Mutating a minibinder against a DUF6916 protein

The starting design is an 87-residue helical minibinder that lies across the strands of a DUF6916 domain-containing protein from unclassified Acidobacteriota. The target sequence shown may be one domain of that protein. Every structure and binding outcome here comes from computation, and none has been measured.

Target: MTERLEKAAFAENLNTKFLLRPDDEHIIELELTKIREVESEPDHEQFALVFHGPANVYLPQRIYPLEHERMGAISLFLVPTGRGENGFIYEAVFNRFIK

Starting design: GSSFLDYFKEEFKDPEFREAFKKYKEFWAEIDEKLQKAAKRGEPFDVDEFFKDNPEFKEAFRLYQALMNDFAQNPDDFDFFDELFLA

The binder's fourth helix runs over target Ile63, Phe77, Val79 and Val93. Its second helix meets target Tyr58, Gln61 and Phe88, and its first reaches target Phe97. Between these patches, binder Phe45 and Val47 form backbone hydrogen bonds with target Arg83 and Thr81. Each trial mutates the binder in the current lead, which at first is the starting design.

Does Asn69Leu raise, lower or preserve predicted binding to the target? It lowers it. Asn69, in the fourth helix, hydrogen-bonds to the backbone of target Phe77 and Val93 while resting against Phe77 and Phe94. Leucine is similar in size and touches target Leu76 and Phe94, but its side chain cannot hydrogen-bond. The likely cost is leaving the target's polar backbone groups covered but without a partner. Asn69 stays.

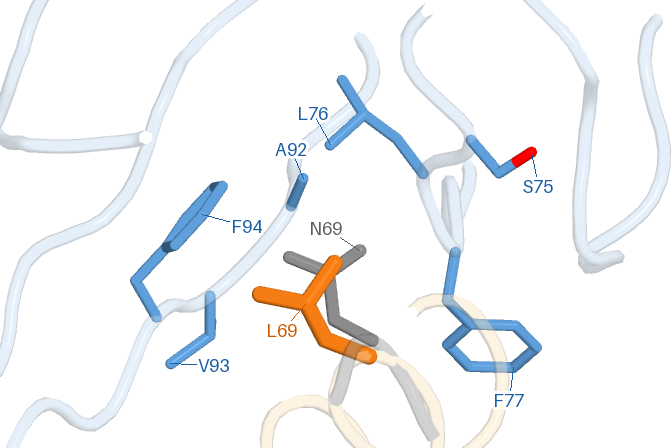
Asn69Leu near target Phe77, Val93 and Phe94, with the old side chain gray, the new one orange and target residues blue. Each close-up shows one of several predicted models, with close polar atoms joined by dashes; the text goes by what most predictions agree on, which may be fewer bonds.

Would Val47Thr tend to improve or spoil modelled binding? It seems to do neither. At this third-helix position, both residues lie against target Thr81 and bond to it backbone to backbone. Threonine adds a hydrogen bond to that residue's backbone, but the gain may only repay the cost of taking its hydroxyl out of water. Valine is kept.

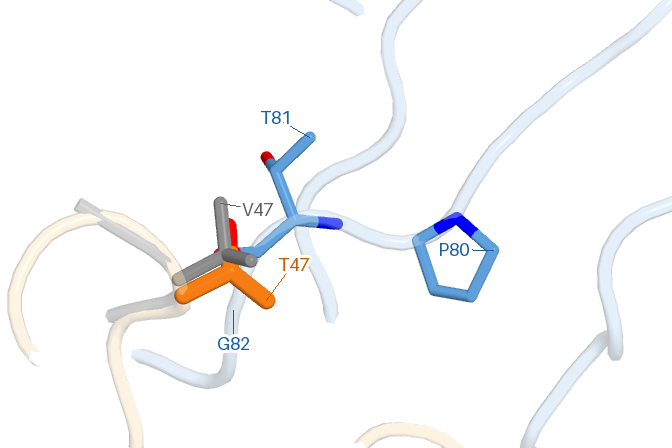
Val47Thr beside target Pro80, Thr81 and Gly82.

If you tried Phe4Tyr, what outcome would you anticipate? Essentially no change is predicted. Phe4, in the first helix, leans on target Asn95 and Phe97, and tyrosine retains only the Asn95 contact. Losing the contact between the two rings appears to cost little, and the current lead stands.

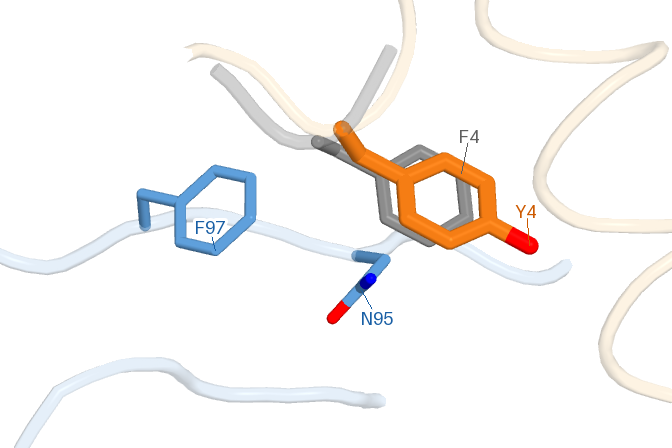
Phe4Tyr with target Asn95 and Phe97.

True or false: relative to the current lead, Ser3Ala would favor binding. False; computed binding is about the same. Ser3, in the loop before the first helix, grazes target Phe97, and alanine settles more closely against it. A methyl group suits an aromatic neighbor, but the added contact is probably too small to matter. Serine remains.

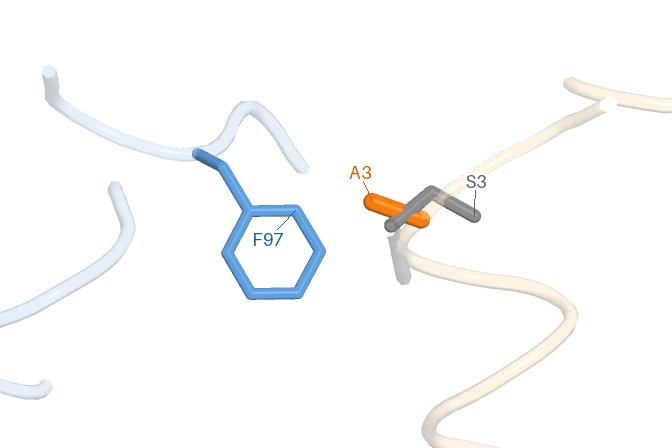
Ser3Ala next to target Phe97.

Is Arg62Asn expected to raise, lower or preserve binding? It is expected to preserve it. Arg62, in the fourth helix, rests on target Val38 and brings its positive charge close to that of target Arg36. Asparagine removes the repulsion but only brushes target Val38, Gln46 and Val93. Relief of the charge may be offset by poorer packing, and the mutation is not adopted.

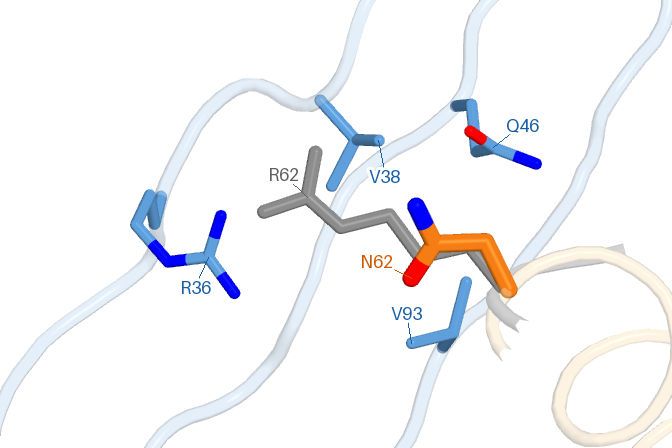
Arg62Asn among target Arg36, Val38, Gln46 and Val93.

Does Ala39Leu tend to improve or spoil predicted binding? It appears to do neither. Ala39, in the second helix, touches target Phe88. Leucine keeps that contact and reaches target Asn56, while binder Ala38 comes against target Arg83. There seems to be room for a larger side chain but little reward for it, so alanine stays.

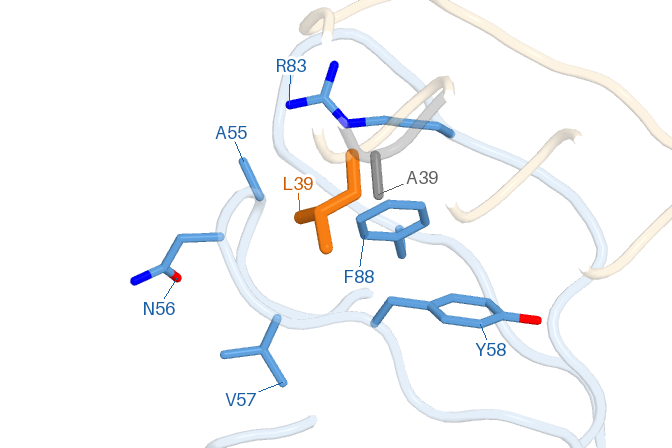
Ala39Leu near target Asn56, Arg83 and Phe88.

What would you anticipate from Gln65Leu? Essentially no change in modelled binding. Gln65, in the fourth helix, lies over target Val79 and Val93, and leucine adds Phe77. Although leucine suits this hydrophobic patch, the methylene groups of glutamine may already cover it adequately. The current lead is unchanged.

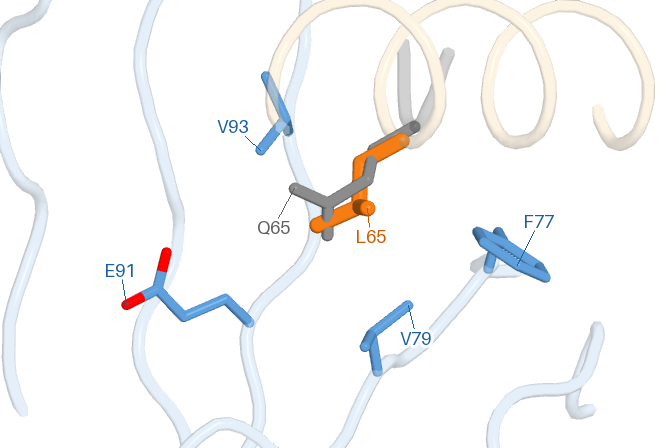
Gln65Leu over target Phe77, Val79 and Val93.

True or false: Asn74Asp would favor binding. False; predicted binding is unaffected. Asn74, in the loop after the fourth helix, only skims target Thr2, and aspartate makes no lasting contact with the target. The new charge probably faces water, and the mutation is set aside.

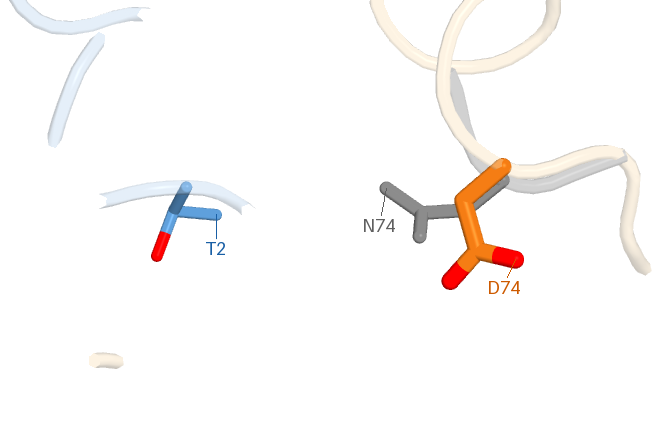
Asn74Asp near target Thr2.

Does Val47Leu raise, lower or preserve computed binding? It preserves it. Like valine and threonine, leucine sits against target Thr81 and keeps the backbone hydrogen bond to it. The similar results for all three suggest that the main chain matters more here than the exact side chain. Val47 again stays.

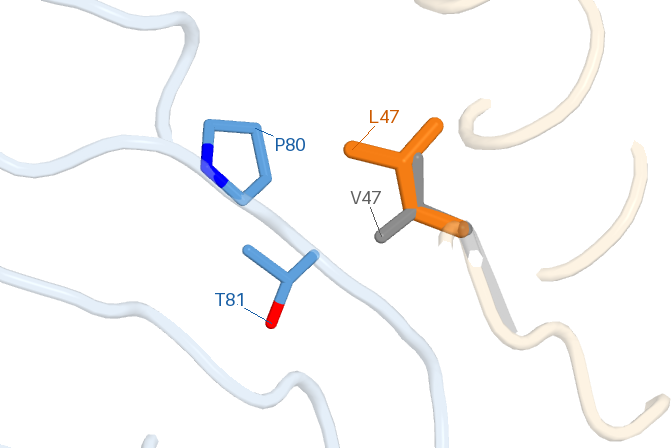
Val47Leu beside target Pro80 and Thr81.

Would Phe61Ile tend to improve or spoil binding? In the prediction it does neither. The ring of Phe61 extends from the fourth helix to target Val79, whereas the shorter isoleucine makes no consistent contact. The backbone bond from binder Gly42 to target Arg83 also goes. Neither interaction appears essential, and phenylalanine is retained.

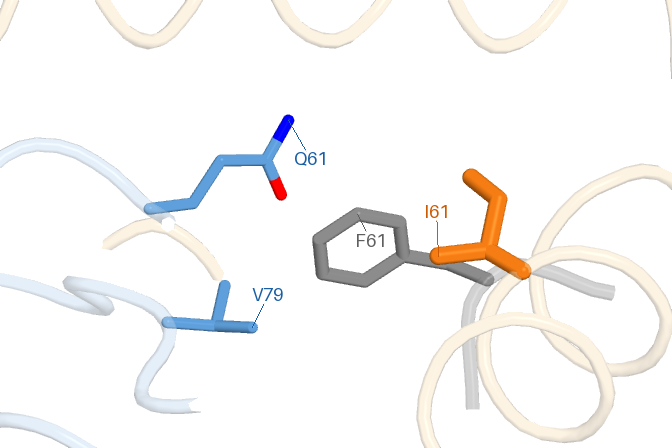
Phe61Ile with target Gln61 and Val79.

If you tried Arg62Tyr, what would you anticipate? An improvement in predicted binding. Tyrosine removes the positive charge beside target Arg36, keeps the contact with Val38 and extends onto Val93. Elsewhere, binder Trp28 gains a hydrogen bond to target Gln61, and binder Leu35 leaves target Phe88. Since asparagine also removed the charge without benefit, the gain plausibly depends on the ring covering the two valines. This design becomes the current lead.

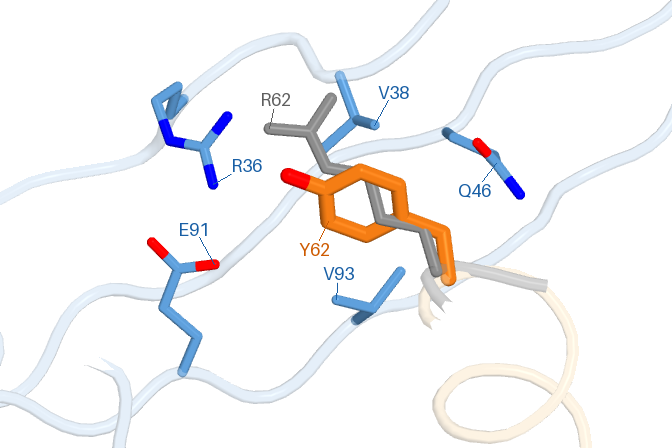
Arg62Tyr among target Arg36, Val38 and Val93.

True or false: relative to the new lead, Gly42Glu would favor binding. False; it is predicted to disfavor binding. Gly42, in the loop after the second helix, now only grazes target Arg83. Glutamate hydrogen-bonds to that arginine through the backbone but forms no salt bridge, and binder Tyr7 loses its contact with target Phe97. These changes do not clearly explain the decline. Glycine is kept.

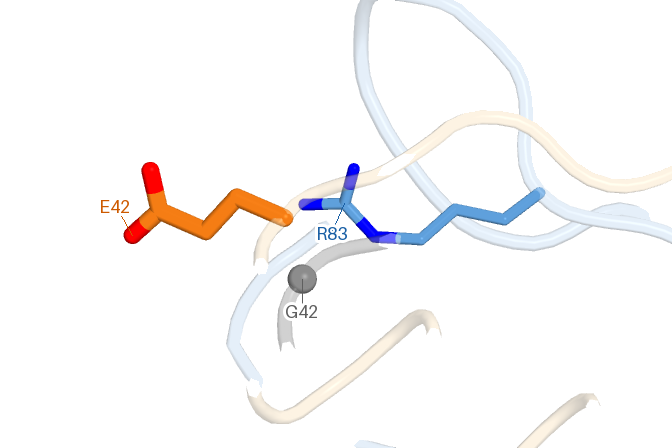
Gly42Glu next to target Arg83.

Does Gly42Asp raise, lower or preserve modelled binding? It preserves it. The shorter acid does form a salt bridge with target Arg83. Contacts also shuffle nearby, with binder Tyr24 replacing Trp28 as the hydrogen-bond partner of target Gln61. An exposed salt bridge competes with water, which may explain the lack of gain. The result also suggests that neither negative charge nor loss of glycine alone explains the glutamate outcome. Gly42 remains.

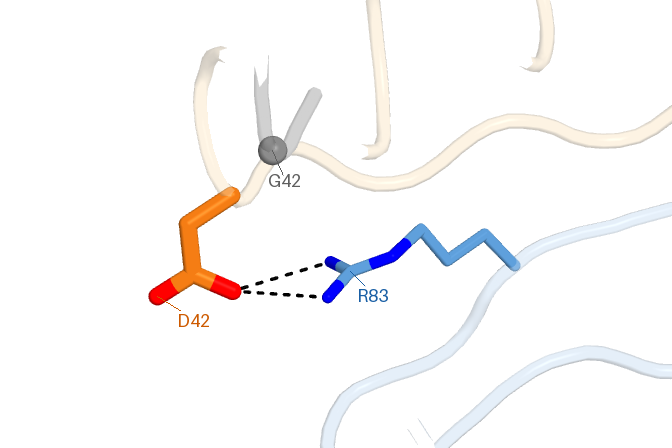
Gly42Asp next to target Arg83.

Would Phe45Glu tend to improve or spoil binding? It is predicted to spoil it. In the current lead, this loop phenylalanine nestles against target Thr81, Gly82, Arg83 and Phe88 and pairs its backbone with Arg83. Glutamate has only glancing contacts and loses the backbone bond, and binder Tyr7 again leaves target Phe97. Despite the nearby positive charge, the site seems to need a ring that fills it and holds the loop in place. Phe45 stays.

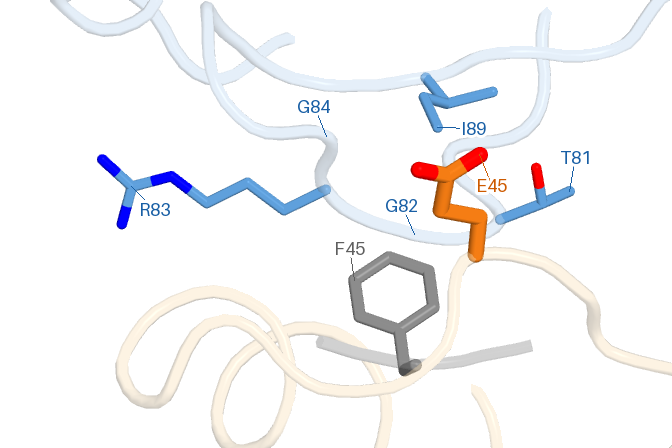
Phe45Glu near target Thr81, Gly82 and Arg83, with the old binder laid onto the new pose.

What outcome would you anticipate from Asp32Val? An improvement in computed binding. Asp32, in the second helix, hydrogen-bonds to target Tyr58, while valine gives up that bond and just brushes target Gln61. Binder Phe45 now reaches Tyr58, and binder Trp28 no longer rests against Gln61. Valine contributes little contact of its own, so the benefit may be indirect: removing the carboxylate could let Tyr58 settle among nonpolar neighbors. The mutation joins Arg62Tyr in the current lead.

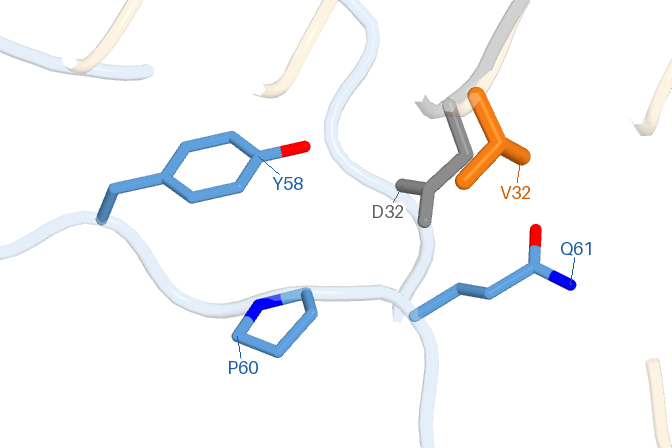
Asp32Val near target Tyr58, Pro60 and Gln61.

True or false: relative to the current lead, Gln36Val would favor binding. False; predicted binding falls sharply. One helical turn from position 32, Gln36 lies against target Tyr58, and the short, branched valine makes no sustained contact with the target. Binder Ala39 and Phe45 also lose Tyr58, and Phe45 loses target Pro80. Glutamine's reach probably helps hold this whole cluster together, so Gln36 is kept.

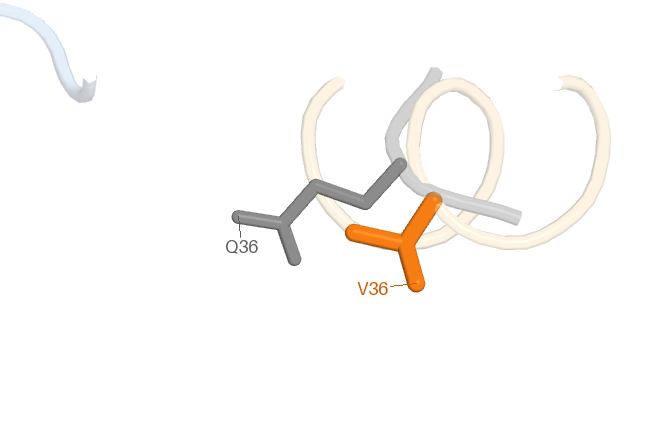
Gln36Val, with the old binder laid onto the new pose and no target residue close enough to be drawn.

Does Gly1Ser raise, lower or preserve predicted binding? It preserves it. Neither residue makes a persistent contact with the target from the binder's N-terminal tip, so the added hydroxyl presumably meets only water. The current lead stands.

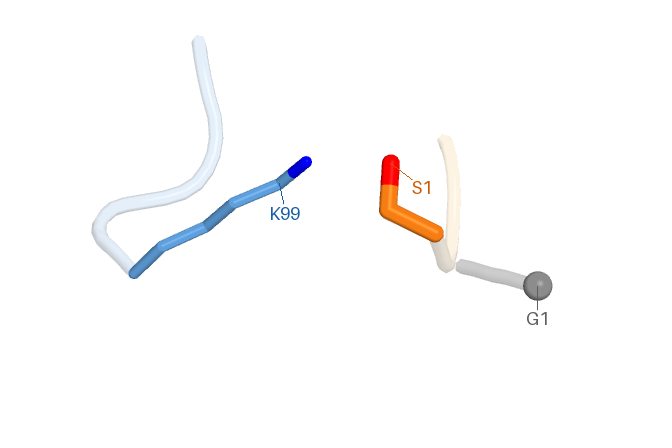
Gly1Ser with target Lys99.

The best design overall is Asp32Val + Arg62Tyr. It is predicted to bind far better than the starting design, and its interface is modelled with confidence. In that model, binder Tyr62 hydrogen-bonds to target Arg36, the residue that once faced a like charge, and binder Asp70 forms a salt bridge with target Arg96.

Final design: GSSFLDYFKEEFKDPEFREAFKKYKEFWAEIVEKLQKAAKRGEPFDVDEFFKDNPEFKEAFYLYQALMNDFAQNPDDFDFFDELFLA

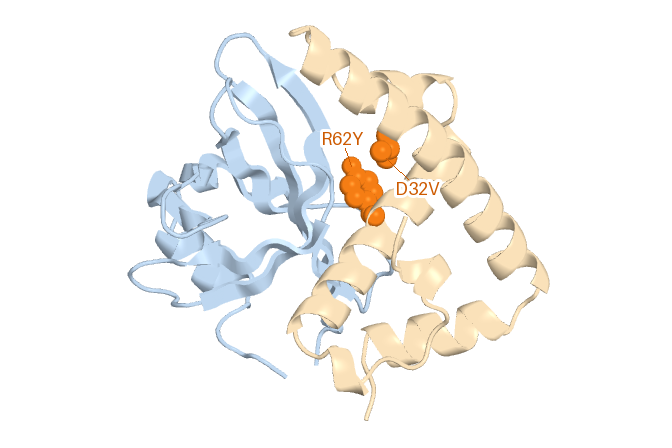
The whole final complex, with the target pale blue, the binder pale orange and the side chains changed by Asp32Val + Arg62Tyr as orange spheres.

The predictions favor a binder that covers the target's exposed hydrophobic surface while satisfying the backbone groups within it. On the fourth helix, that means asparagine at position 69 to bond with the backbone of target Phe77 and Val93, and tyrosine at 62 to cover target Val38 and Val93 without repelling Arg36. Around target Tyr58, they favor the reach of binder Gln36, the ring of Phe45 and valine over aspartate at 32. Backbone pairing from binder positions 45 and 47 to target Arg83 and Thr81 ties down the nearby strand, with valine, threonine or leucine all acceptable at 47.

The predictions argue against leucine at binder position 69, glutamate at 42 or 45, and above all valine at 36. The mutations tried at 1, 3, 4, 39, 61, 65 and 74 make little difference, and an added hydrogen bond or salt bridge does not by itself ensure better predicted binding.